Designing a minibinder against methyltransferase type 11

The target is methyltransferase type 11 from Metallosphaera.

Target sequence: MVQDRKIPPFILDNPVRRAFSPPTRILDRFRDSIIPGMTVLDVGSGPGFFIPLLSRLVGEKGKVWAVDPDPRAIDRIKRKGLSNVEARVGSASSLSFLGDESVDFVFSNLVLCCLVDHKGAVDEMRRVMRRSARAYVSSRKGRGKDPRSVKEEEWKELLSKFKVIRSGSSFMEWWALVEK

Starting binder sequence: MLEEYKKVGDLQIILFKLNGKRRFVIIDRKNKKVYLTNEKGKVEIYKLPDDVDYEYIADYFVDIIMDYPERQ

All structures and binding effects described here come from computation, not from experiment.

The first candidate carries P49E and Y68H, and its predicted binding is about the same as the starting binder's. Binder Glu49 trades the proline's contact with target Pro8 for a salt bridge to target Arg72, while His68 lies against target Phe20 as the tyrosine did. The gain and loss may cancel. The starting binder remains the parent sequence, on which further swaps are made.

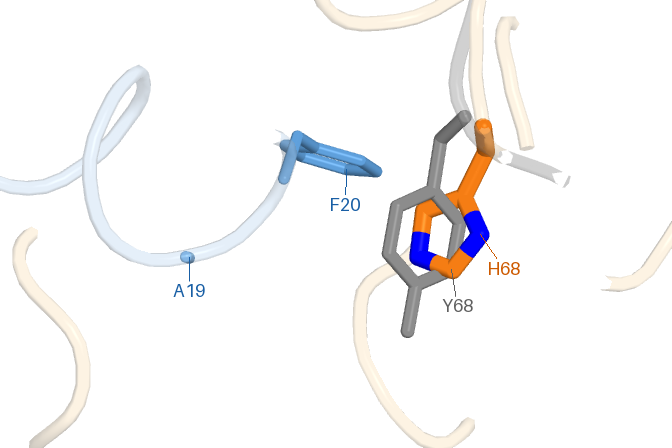
Y68H beside target Ala19 and Phe20, with the old side chain in gray, the new one in orange and target residues in blue. In every panel, a dashed line is a polar contact in that particular model; only those that persist from model to model count as bonds in the text.

V25I with L36V gives a poorer predicted binder. The larger Ile25 rests on target Val16, which the valine only grazed, but Val36 gives up the leucine's close fit against target Asn14, Pro15 and Val16. The loss at binder position 36 probably outweighs the gain at 25, and the parent stays.

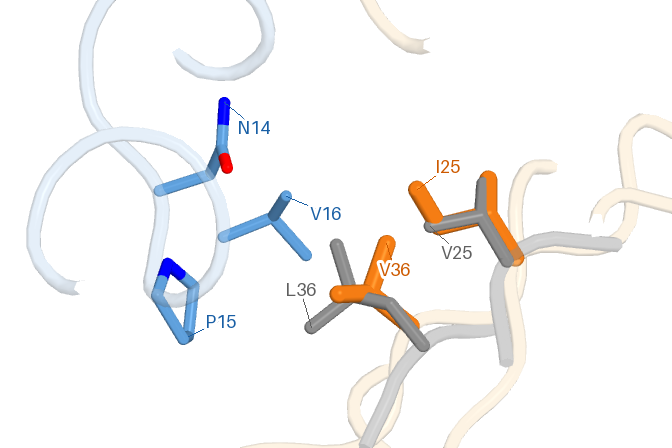
L36V and V25I with target Asn14, Pro15 and Val16.

With Y46F and I57M, predicted affinity is lower, so neither is kept. Binder Phe46 still meets target Phe10, and Met57 still meets target Ile11. Elsewhere, binder Leu36 loses target Asn14 and binder Val52 loses target Pro8, which suggests that these conservative swaps shift how the binder sits.

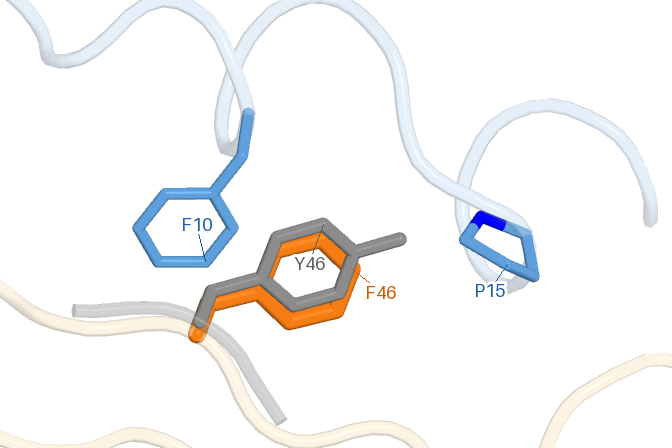
Y46F near target Phe10 and Pro15.

L36A and D67L are predicted to destabilize the complex severely. The candidate cannot be placed reliably on the target, so only the old contacts offer clues. Alanine removes most of the side chain that covered target Asn14, Pro15 and Val16. Leucine cannot reproduce binder Asp67's salt bridge to target Arg25, or its hydrogen bonds to target Ser170 and the backbone of Phe171 and Met172. Either loss could matter, and both swaps are dropped.

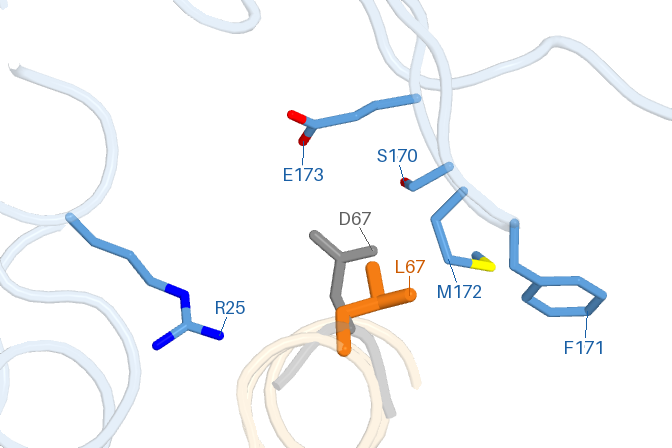
D67L with target Arg25, Ser170, Phe171, Met172 and Glu173.

E39Y and D59S leave predicted affinity essentially level. Binder Tyr39 only brushes target Pro15, like the glutamate before it. Ser59 hydrogen-bonds to target Arg140, which the aspartate hardly reached, but binder Tyr56 loses its own hydrogen bond to that arginine. Contacts seem to be redistributed without net benefit, and the parent is retained.

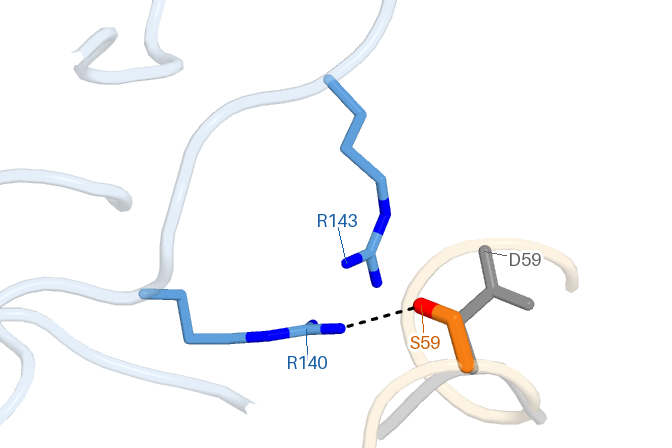
D59S beside target Arg140 and Arg143.

The candidate with D59E and Y60F is a better predicted binder. Binder Phe60 keeps the contact with target Ile11 and packs against target Arg17, where the tyrosine made a hydrogen bond. Glu59, like the aspartate, only skims target Arg140 and Arg143. A ring without a hydroxyl may be cheaper to bury here, though the two swaps' effects cannot be separated. Both enter the parent sequence.

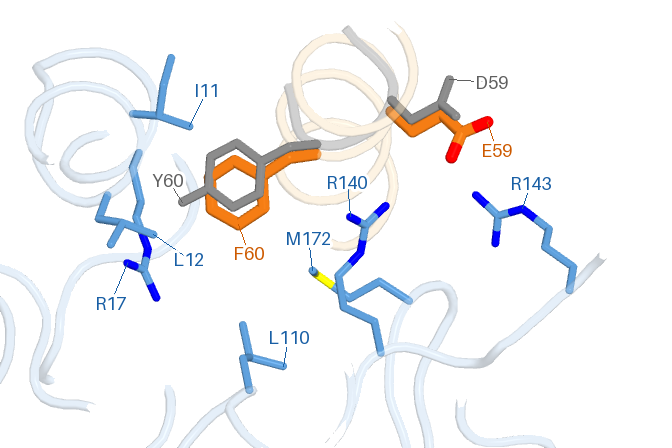
Y60F and D59E among target residues including Ile11, Arg17, Arg140 and Arg143.

L36F and I65L make predicted binding weaker than the new parent's and are discarded. Binder Phe36 holds target Pro15 but not Asn14 or Val16. Leu65 keeps target Phe20 and loses Val16, and binder Ile64 also moves from target Val16 to Phe20. The bulky ring may fit this patch less well than leucine.

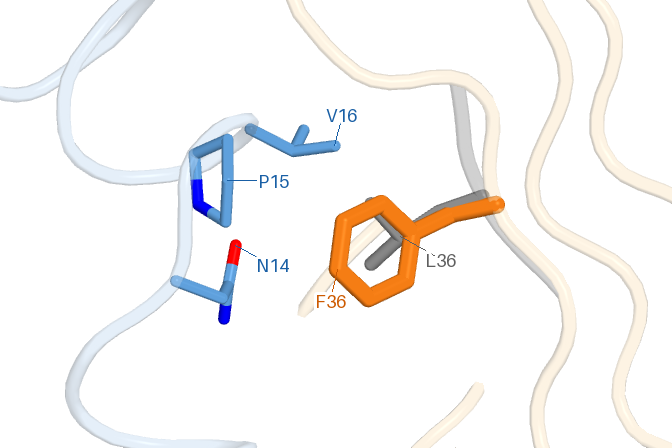
L36F with target Asn14, Pro15 and Val16.

Pairing L36V with I57M lowers predicted affinity. Binder Val36 touches target Phe10 instead of Asn14, Pro15 and Val16, while Met57 stays on target Ile11. Target Phe10 also exchanges binder Leu48 for binder Phe61 as a partner. Valine again seems too short to do the leucine's job, and the parent stands.

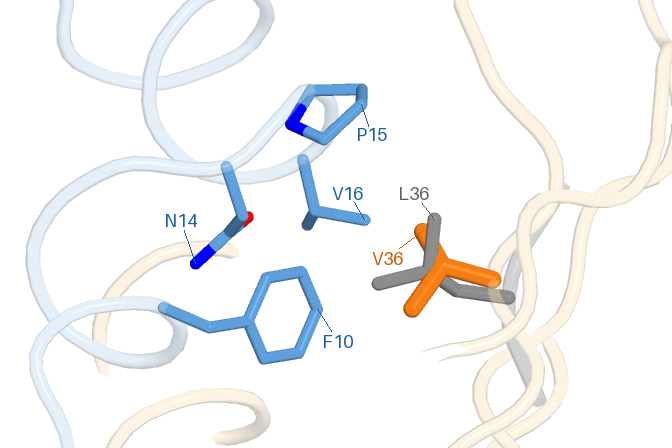
L36V with target Phe10, Asn14, Pro15 and Val16.

I65M and P69A are predicted to stabilize the complex. Binder Met65 keeps target Phe20 but leaves Val16, and position 69 has no lasting target contact before or after. The gains lie nearby: binder Ile64 picks up target Phe20 and Ser21, and binder Glu70 hydrogen-bonds to the backbone of target Phe171, although binder Leu18 loses target Phe20. Proline disrupts helices, whereas alanine and methionine suit them, so the end of the helix may settle better. Both swaps join the parent sequence.

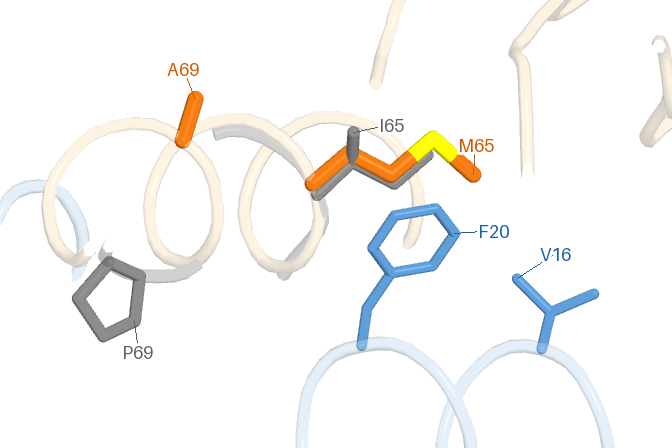
I65M and P69A with target Val16 and Phe20.

E59N with D67Y yields a poorer predicted binder, which is set aside. In the current parent, binder Glu59 forms a salt bridge with target Arg143, and neutral Asn59 cannot. Tyr67 leans on target Arg25, Ser170 and Met172 and hydrogen-bonds to target Arg29, but forfeits the aspartate's salt bridge and hydrogen bonds. Binder Glu70 and Arg71 also lose their bonds to the target backbone. The ring apparently cannot repay these polar losses.

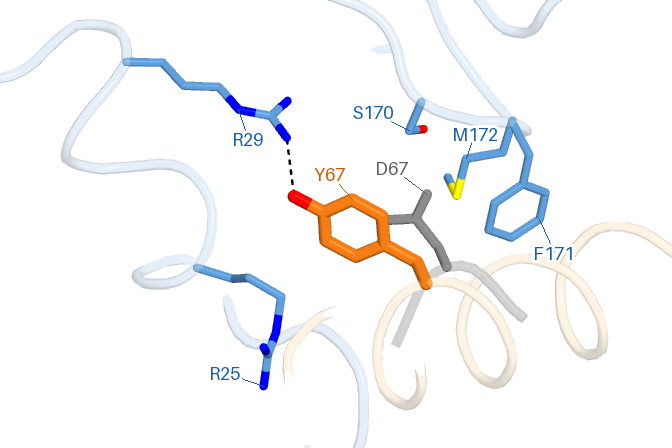
D67Y with target Arg25, Arg29, Ser170, Phe171 and Met172.

For V25A plus N38T, predicted binding is weaker. Binder Val25 sits on target Val16 in this parent, and the smaller alanine falls out of reach. Thr38 preserves the asparagine's contact with target Pro15, but binder Leu36 loses that proline. Thinner nonpolar cover is a likely cause, and neither swap is carried forward.

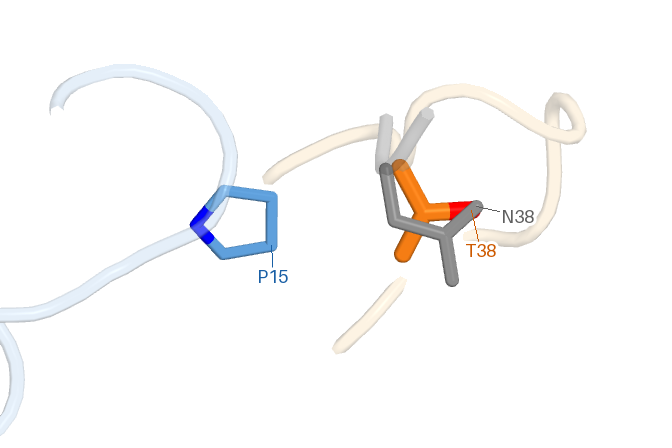
N38T beside target Pro15.

V25G and E59A give much lower predicted affinity and are not kept. Binder Gly25 has no side chain to offer target Val16, and Ala59 has a backbone hydrogen bond to target Arg140 in place of the salt bridge to Arg143. Binder Leu36 and Ile64 lose target Pro15 and Ser21, respectively. Glycine may also loosen the binder's strand, adding to the cost.

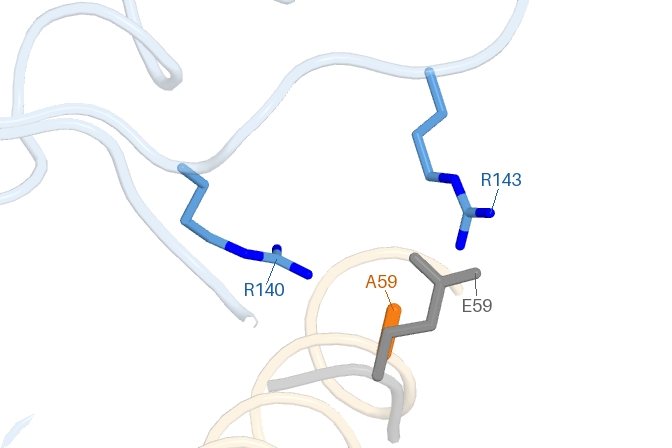
E59A beside target Arg140 and Arg143.

Y56R and F60Y together are predicted to destabilize the complex. Binder Tyr56 lay against target Arg5, Ile7 and Arg140. Arg56 packs only against Arg5 and brings a positive charge close to both target arginines, so repulsion is plausible. Tyr60 restores the hydrogen bond to target Arg17, but it undoes an accepted swap and may share in the decline. The parent is unchanged.

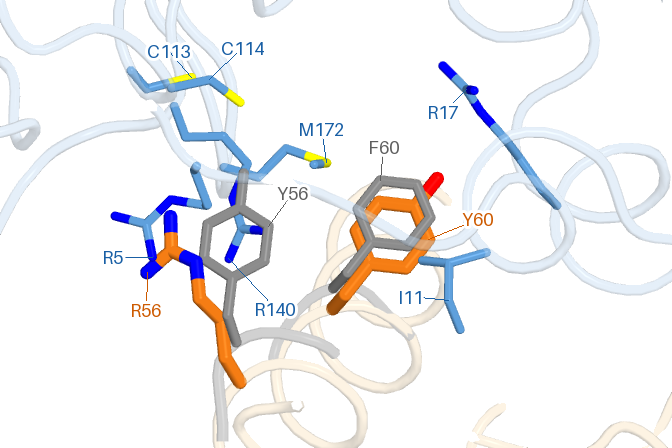
Y56R and F60Y among target residues including Arg5, Ile11, Arg17 and Arg140.

Combining L36F and F61Q makes a far poorer predicted binder. Binder Phe61 spanned target Ile11, Asn14 and Val16, whereas Gln61 retains only Val16. Phe36 reaches target Pro15, Val16 and Phe20 but misses Asn14, and binder Phe16, Asn38 and Ile64 also lose contacts. A polar amide in this largely nonpolar core probably compounds the disturbance at position 36. Both swaps are dropped.

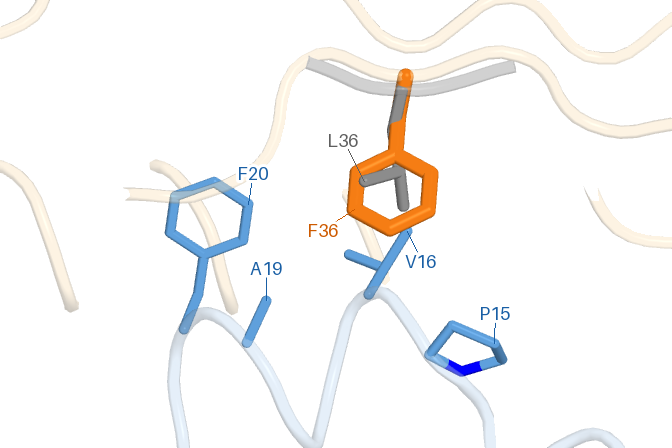
L36F with target Pro15, Val16, Ala19 and Phe20, the old binder overlaid on the new pose.

With E44L and F60D, predicted binding is about unchanged, and the parent stays. Binder Leu44 touches target Pro15 as the glutamate did. Asp60 exchanges the ring's packing against target Ile11 and Arg17 for salt bridges to target Arg17 and Arg140. Position 60 seems to border nonpolar and positive surfaces, so either chemistry may serve.

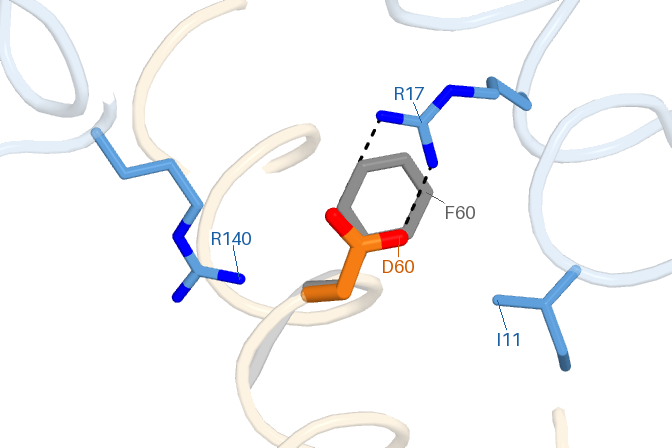
F60D with target Ile11, Arg17 and Arg140.

L48N and Y56E make predicted binding far weaker, and no dependable arrangement of the complex emerges. In the parent, binder Leu48 covers target Phe10, and binder Tyr56 rests on target Arg5, Ile7 and Arg140. Losing that packing may cost more than a negative charge near the arginines returns, but there are no new contacts to confirm this.

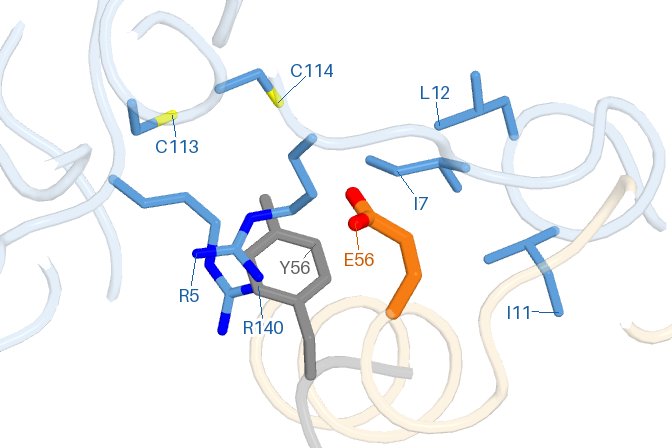
Y56E overlaid on the parent's pose, with target residues including Arg5, Ile7, Ile11 and Arg140.

The best design overall carries D59E, Y60F, I65M and P69A. It is a much better predicted binder than the starting sequence, and its interface is modelled with confidence.

Final binder sequence: MLEEYKKVGDLQIILFKLNGKRRFVIIDRKNKKVYLTNEKGKVEIYKLPDDVDYEYIAEFFVDIMMDYAERQ

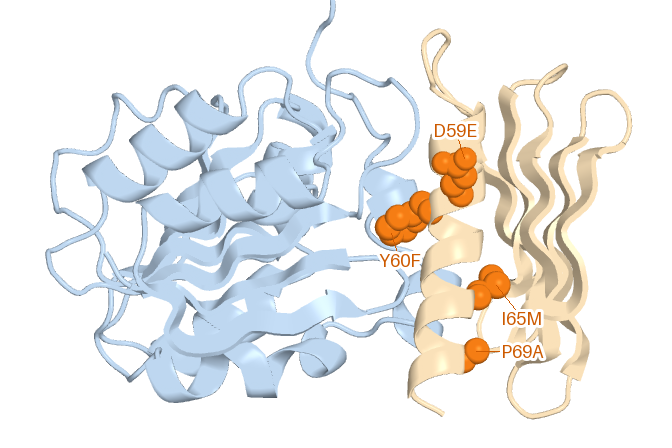
The whole final complex, with the target in pale blue, the binder in pale orange and side chains that differ from the start as orange spheres.

The predictions favor close nonpolar cover of target Phe10, Ile11, Pro15, Val16 and Phe20, supplied by binder residues including Val25, Leu36, Tyr46, Leu48, Ile57, Phe61, Ile64 and Met65. Leucine looks especially well suited to position 36, since every candidate that replaces it has lower predicted affinity. Around this core, the predictions favor acidic side chains facing the target's arginines: binder Asp53 for Arg5, Glu59 for Arg143, Asp63 for Arg140 and Arg143, and Asp67 for Arg25 and the backbone of Phe171 and Met172. They also favor tyrosine at binder position 56 and helix-friendly residues at 65 and 69, while position 60 appears to accept phenylalanine or aspartate.

Because the swaps come in pairs, lessons about single positions are inferences. With that caution, the predictions argue against shrinking binder position 25, resizing 36, making 48 or 61 polar, putting a charge in place of the ring at 56, or trading Asp67 for a bulky neutral side chain.